Designing a minibinder against a Paenibacillus transcriptional regulator

The target is an HTH-type transcriptional regulator MT1864/Rv1816-like C-terminal domain-containing protein from Paenibacillus, and this sequence may cover just one domain of it: MSVEQLGQALTVAAAGRVGSEAIQDIATAYIDFVRQHPGLYEASFHAPNRDEPQLAAASTVALQLLLDSLQPYRLSEAAALHAVRGLRSLCHGFASIGAQGGFAMNFEPSESLHFTISSFLDGLKQRSKDS

The starting design is a minibinder of 64 residues: SAKEIIEYIMKVAMEFAEKYARKILEESGDEESEEEIEKKVQIINLHLYFFLFQPIYDSKFSNN

A model of the two together, with the target as the first chain:
């Protein structure tokens, strides 16, 4: 199966999913991965990956899936890209602080991230109504 | 090398995505075909790559 065929098949499989639920599921998976593999997470910052075609293809498909998840918010193309950057920044902030040991042992970063993402997405709904 | 590190991280991320997708489906009680499970694994895996390695694309968009 070609990368283009795989990307289209995944887009079809993701169709109809609610944006908030889909985004929260991916954020939880990401934080769980970082908690299980903090050394690999940190290594990802230092590995030059500019010329890795598998990553470029995967990133393009993932970006489109995230943009599709944001469709219910009826954002302009530019605003949707800003929202993806914001979501990624939120996820990286929680992952980075957690990986550096900046939280108490009892901290539950997935709960705080879930709350923050929910608040961010509610803000997107408000911007859509005001535009 | 940096390429070997990237390939290793991609391998671990895919193995994690497979375990994660199956754990969620078992907890939900849903029954899905192996084909449907594989699609969900790929969705999770692609997003993990995006969040882990997307700094290259962010630096292109945010660096100026």
């Amino acid at each position: 199966m070609s990368v283009e065929q795989l990307g289209q098949a995944l887009t079809v499989a993701a169709a109809g999913r609610v944006g908030s639920e889909a985004i929260q599921d991916i954020a939880t998976a990401y934080i769980d991965f970082v908690r299980q593999h903090p050394g690999l997470y940190e290594a990802s910052f230092h590995a030059p990956n500019r010329d890795e075609p598998q990553l470029a293809a995967a990133s393009t498909v993932a970006l489109q899936l995230l943009l599709d998840s944001l469709q219910p918010y009826r954002l302009s193309e530019a605003a949707a890209l800003h929202a993806v950057r914001g979501l990624r920044s939120l996820c990286h902030g929680f992952a980075s602080i957690g990986a550096q040991g900046g939280f108490a042992m009892n901290f539950e970063p997935s709960e705080s991230l879930h709350f923050t993402i929910s608040s961010f997405l509610d803000g997107l709904k408000q911007r859509s109504k005001d535009s | 090398s940096a390429k070997e590190i990237i390939e290793y991280i991609m391998k671990v991320a895919m193995e994690f995505a497979e375990k994660y997708a199956r754990k969620i489906l078992e907890e939900s009680g849903d029954e899905e075909s192996e084909e449907e499970i594989e699609k969900k694994v790929q969705i999770i895996n692609l997003h993990l790559y995006f969040f882990l390695f997307q700094p290259i694309y962010d630096s292109k968009f945010s660096n100026n």

The site is mostly helical. The binder's first helix lies along target F33, L40 and S44, while its second reaches a largely nonpolar patch around target I26, Y30, A62 and L66. A loop and a third helix sit near target N49, L55 and R88.

All structures and binding effects described here are computed, and none has been measured. Each candidate is compared with the reference, the best design so far, which at first is the starting design.

What happens with K3I+L48A? Binder K3, in the first helix, only grazes target E52, while L48, in the second, rests against target Y30 and F33. The candidate is a far poorer predicted binder, with no reliable placement on the target. Alanine probably leaves a gap beside the two aromatic rings, though the lost lysine could also matter.

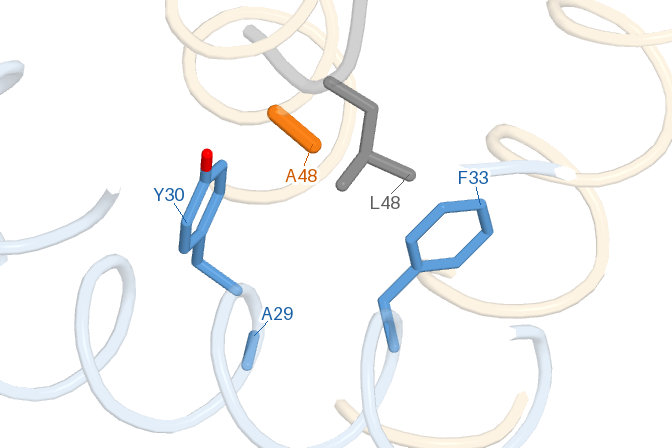
Binder L48A beside target A29, Y30 and F33, with the old side chain gray, the new one orange and target residues blue. The close-ups each come from a single predicted structure, whose polar contacts are dashed; the text goes by what most predictions agree on, which may be fewer bonds.

How does F51L fare? Binder F51, near the end of the second helix, touches target I26, Y30, R88 and C91. The modelled interaction gets much weaker, and no dependable bound structure emerges. Leucine is still hydrophobic but smaller, so in this particular sequence the ring's extra reach may help hold the binder in place.

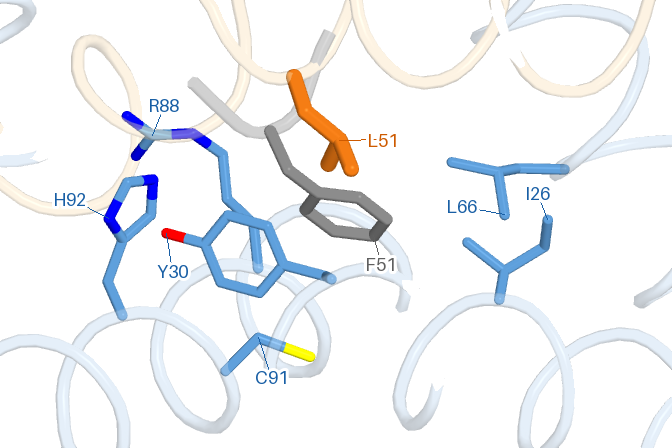
Binder F51L with target I26, Y30, R88 and C91.

What about I6L+L48S? Binder I6, in the first helix, meets the target loop at A47, N49 and E52, and L48 lies against target Y30 and F33. The pair is expected to reduce affinity sharply, leaving the binding position uncertain. Serine is small and polar, an unlikely match for aromatic neighbors. Both candidates that shrink L48 suggest a need for bulk there, but neither isolates that change.

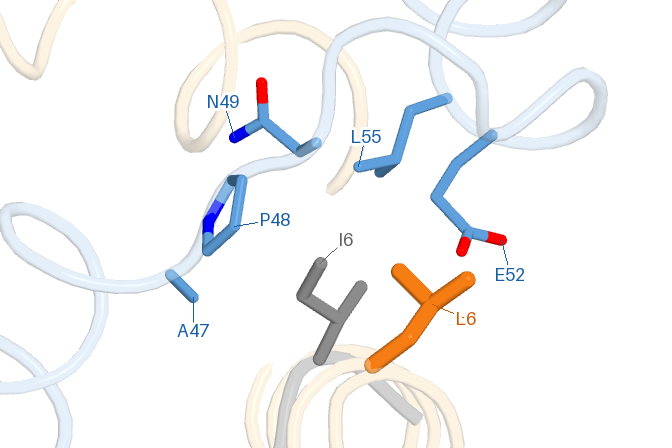
Binder I6L with target A47, P48, N49, E52 and L55.

Where does F16Y+Y57N lead? Binder F16, in the first helix, contacts target D32, F33 and Q36, whereas Y57, in the third, has no consistent partner on the target. Predicted binding falls steeply, and the complex has no trustworthy arrangement. The added hydroxyl at 16 may be hard to accommodate, or Y57 may support the binder's own structure.

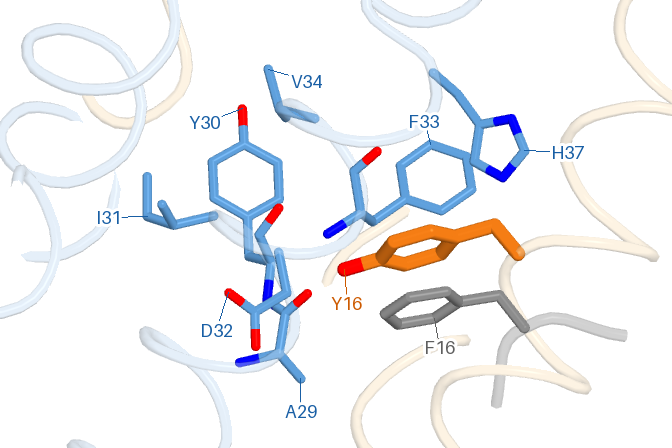
Binder F16Y with target A29, D32, F33 and H37.

What does Y8F do? Binder Y8 leans from the first helix onto target L40, and the change removes only its hydroxyl. The result is a much poorer predicted binder that cannot be placed with confidence. Phenylalanine should suit a leucine neighbor, so the contacts do not explain this.

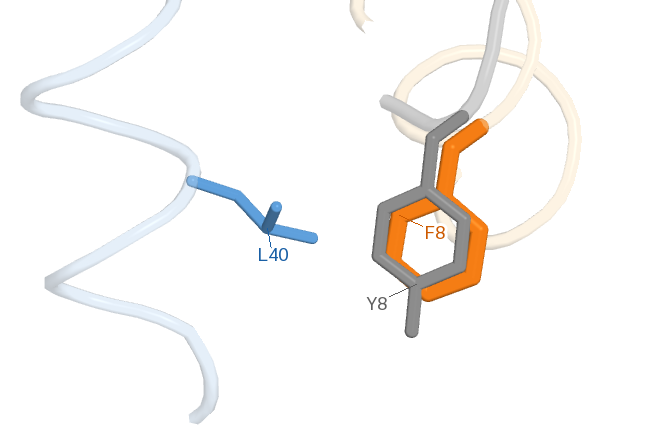
Binder Y8F next to target L40.

How does F16Y+Y57Q compare? Again binder F16 starts against target D32, F33 and Q36, and Y57 makes no lasting target contact. The modelled interaction weakens greatly, with no settled binding position. Glutamine and asparagine at 57 thus give similar outcomes. The shared F16Y is a suspect, but both candidates also lose the ring at 57.

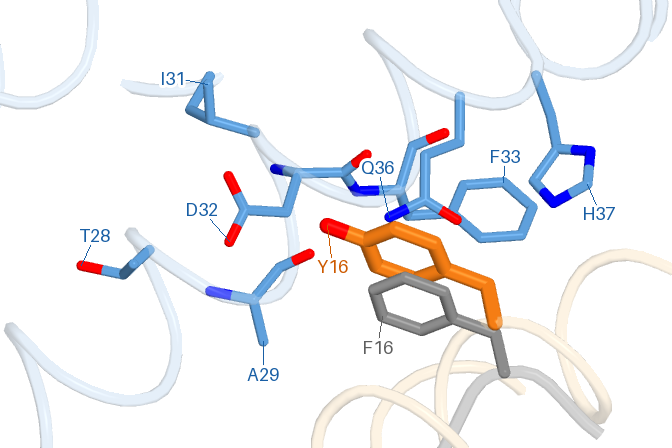
Binder F16Y with target A29, D32, F33 and Q36.

What comes of F50H+L52F? Both positions lie late in the binder's second helix. F50 nestles among target S59, A62, L63, L66 and V84, while L52 touches target Y30, F33 and Y41 and makes a backbone hydrogen bond with target S44. A large loss of affinity is expected, and the docking is unreliable. Histidine brings polar nitrogens into greasy surroundings, and phenylalanine may crowd the target's rings. Either could be responsible.

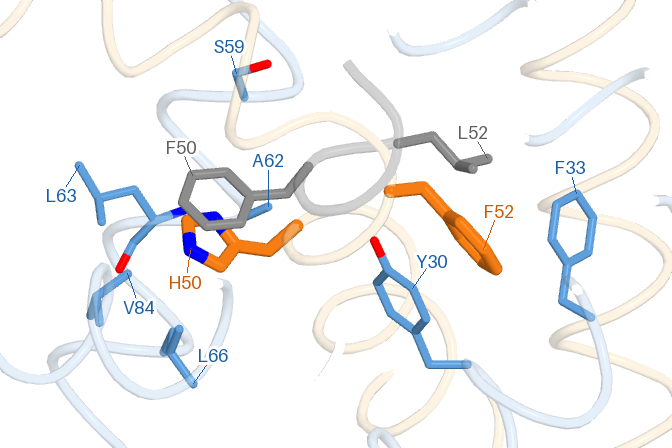
Binder F50H+L52F with target Y30, F33, A62, L63, L66 and V84.

And F16V+F53W? Binder F16 lies against target D32, F33 and Q36. F53, in the loop after the second helix, touches target S44 and L55 and has a backbone hydrogen bond to target N49. This candidate is a far poorer predicted binder, without a credible bound structure. Valine offers less surface and favors helices less, while tryptophan may be too wide for its space.

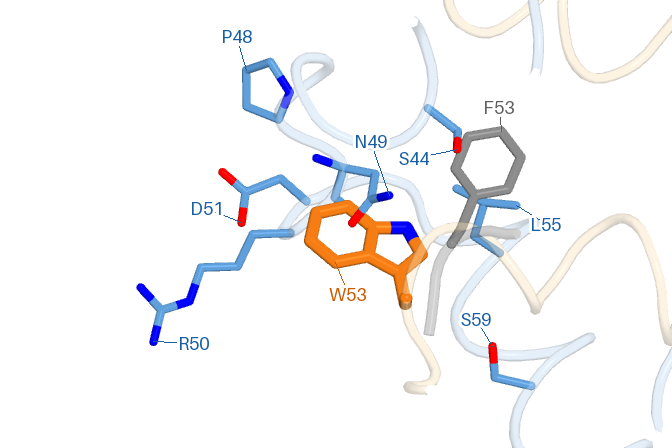
Binder F53W with target S44, N49, L55 and S59.

What is the effect of L46K+F53M? Binder L46, in the second helix, meets target A58 and V61, and F53 sits by target S44, N49 and L55. The modelled interaction becomes much weaker, and the binder's placement is in doubt. Lysine would put a charge against nonpolar side chains, and methionine swaps a rigid ring for a flexible chain. Both are plausible costs.

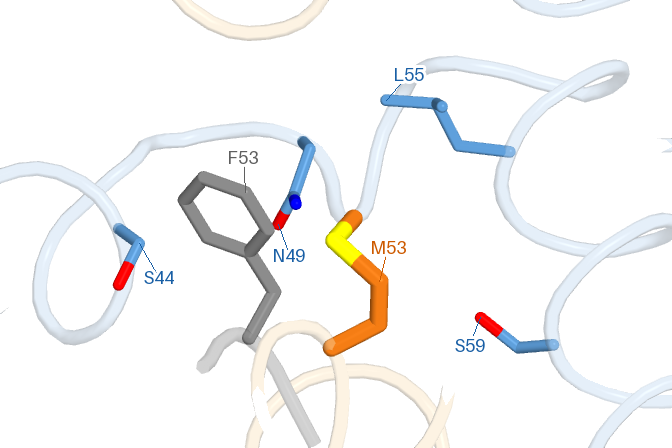
Binder F53M with target S44, N49, L55 and S59.

What follows from I9G? Binder I9, in the first helix, fits against target L40, A43 and S44. The change is expected to reduce affinity heavily, and no convincing complex forms in the model. Glycine removes the side chain and tends to loosen helices, so both packing and fold probably suffer.

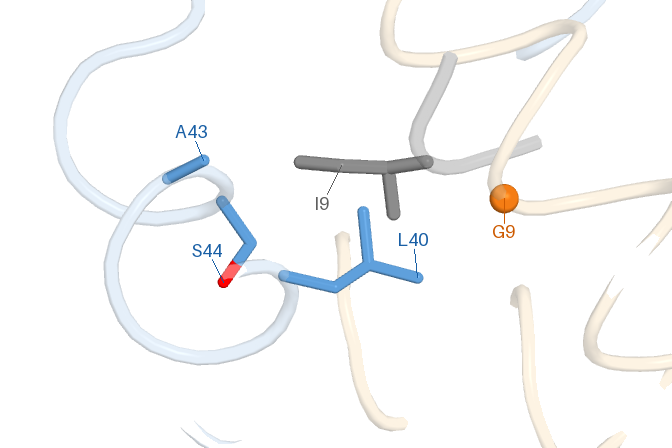
Binder I9G with target L40, A43 and S44.

How does F53Y turn out? It adds a hydroxyl to the binder's loop residue that touches target S44 and L55 and bonds through the backbone to target N49. Predicted binding is far weaker, with no well-defined position on the target. This change stands alone, so it suggests that the space has little room for a polar tip on the ring.

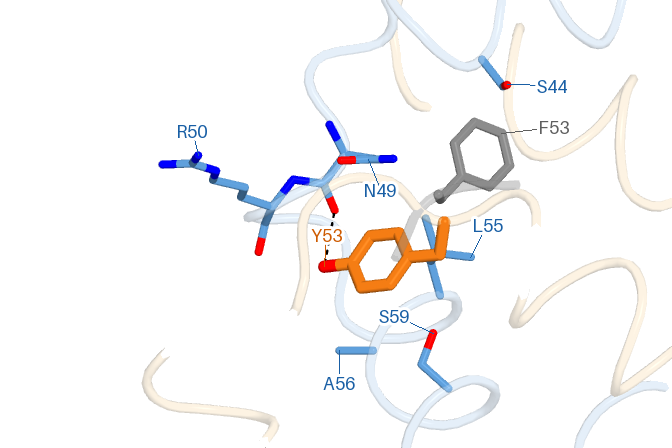
Binder F53Y with target S44, N49, R50 and L55.

What does M10Y bring? Binder M10, in the first helix, rests on target Q54 and L55. The candidate is a poorer predicted binder, though the drop is less severe than the earlier ones. The new tyrosine keeps no consistent contact with the target. Flexible methionine can probably follow this surface in a way that a stiff ring cannot.

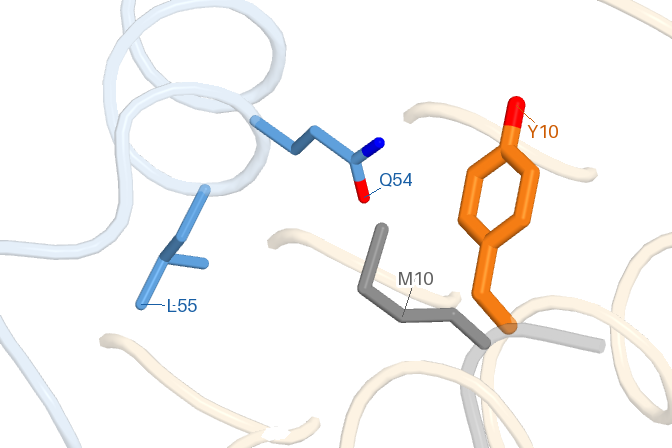
Binder M10Y with target Q54 and L55.

What happens with I56Y? Binder I56, in the third helix, just brushes target R50. The change is expected to enhance affinity, and this candidate becomes the reference. Tyrosine now lies against target N49, R50 and A56. Its longer side chain seems to reach a surface that isoleucine left mostly unused, and a ring with a polar tip suits this partly polar region.

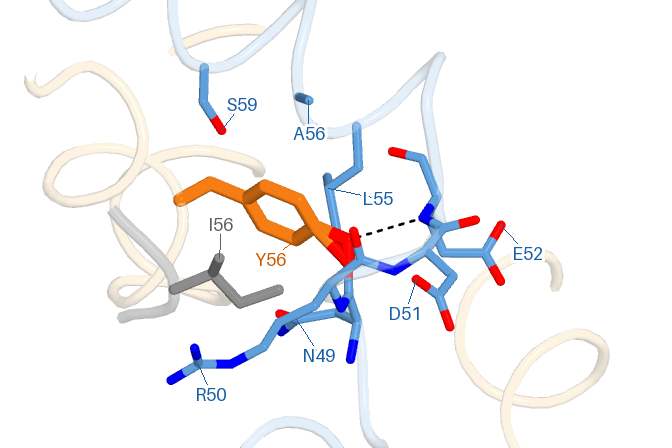
Binder I56Y with target N49, R50, E52, L55 and A56.

With Y56 in place, how does F51Y+F53V do? In the reference, binder F51 touches target I26, Y30 and R88, and F53 touches target S44, N49 and L55. The modelled interaction gets far weaker and loses its reliable placement, so neither change is kept. A hydroxyl at 51 might be buried without a partner, and valine may underfill the space at 53. Every replacement of F53 accompanies a large predicted loss, though only F53Y is tested alone.

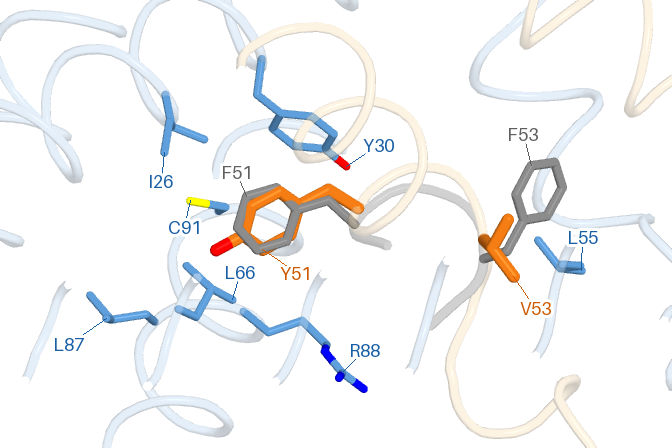
Binder F51Y+F53V with target I26, Y30, L55 and R88.

What about A2E+F51L? Binder A2, at the start of the first helix, touches target P48, and F51 lies against target I26, Y30 and R88. This is a better predicted binder, and it becomes the reference, carrying both changes along with Y56. E2 still meets target P48, while L51 keeps target Y30 and R88 but not I26.

Contacts also shift elsewhere. Binder M14, F16 and Y20 pick up target M1, A29 and T28, respectively, while binder K39 and I43 leave target L10 and binder L46 leaves target A58. F51L alone brought a large predicted loss in the starting design, so its effect apparently depends on context. Y56 may steady the complex, or glutamate may stabilize the helix's positive amino end, but the contacts do not settle the cause.

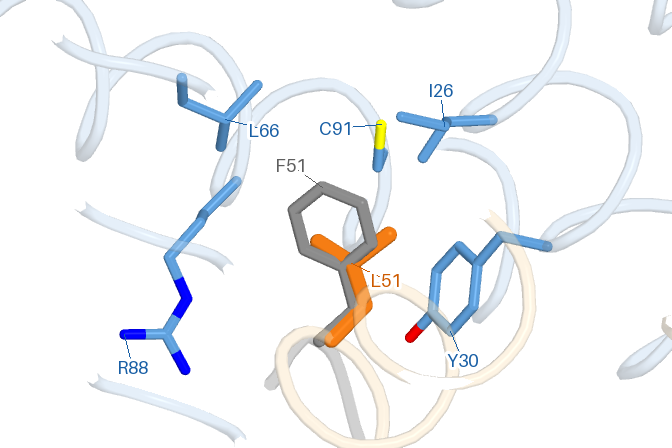
Binder F51L with target I26, Y30, L66, R88 and C91.

What does S28R+D58E do? Binder S28, in the first helix, has no regular target contact, and D58, in the third, forms a salt bridge with target R88. The modelled interaction gets stronger, and both changes join the reference. R28 forms salt bridges with target E21 and D25, and E58 pairs with target R85 as well as R88. Elsewhere, binder Y56 gains a hydrogen bond to the backbone of target E52 and binder K39 meets target A15, while binder Y49 loses target A58. Longer side chains reaching opposite charges probably explain the gain, though the share of each is unknown.

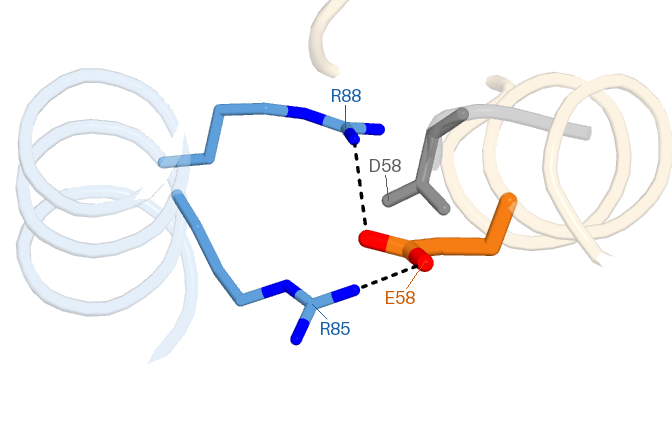
Binder D58E with target R85 and R88.

The best design overall carries A2E+S28R+F51L+I56Y+D58E. It is a far better predicted binder than the start, and its interface is modelled with confidence: SEKEIIEYIMKVAMEFAEKYARKILEERGDEESEEEIEKKVQIINLHLYFLLFQPYYESKFSNN

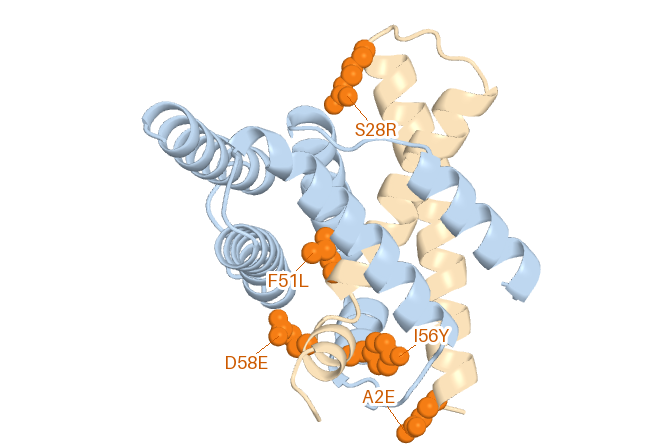
The whole final complex, with the target pale blue, the binder pale orange and side chains that differ from the start as orange spheres.

So what does this target want from a binder? The predictions favor a hydrophobic center, with binder L48 and L52 against target Y30, F50 among target A62, L63, L66 and V84, and phenylalanine at 53 beside target S44 and L55. Binder H47 sits there too, bonding to the backbone of target A62, but is never varied. Position 51 takes a nonpolar side chain, with leucine favored only in the company of E2 and Y56. Along the first helix, the models favor keeping binder Y8 and I9 on target L40, flexible M10 on target L55 and F16 on target F33.

Around that center, the predictions favor reach and matching charge: tyrosine at binder position 56 against the target loop near R50, arginine at 28 facing target E21 and D25, and glutamate at 58 facing target R85 and R88. They disfavor glycine at binder position 9, tyrosine at 10 or 53, and even the modest Y8F. On the less certain evidence of paired changes, they also argue against small residues at 48, polar or charged ones at 46, 50 and 51, and extra bulk at 52.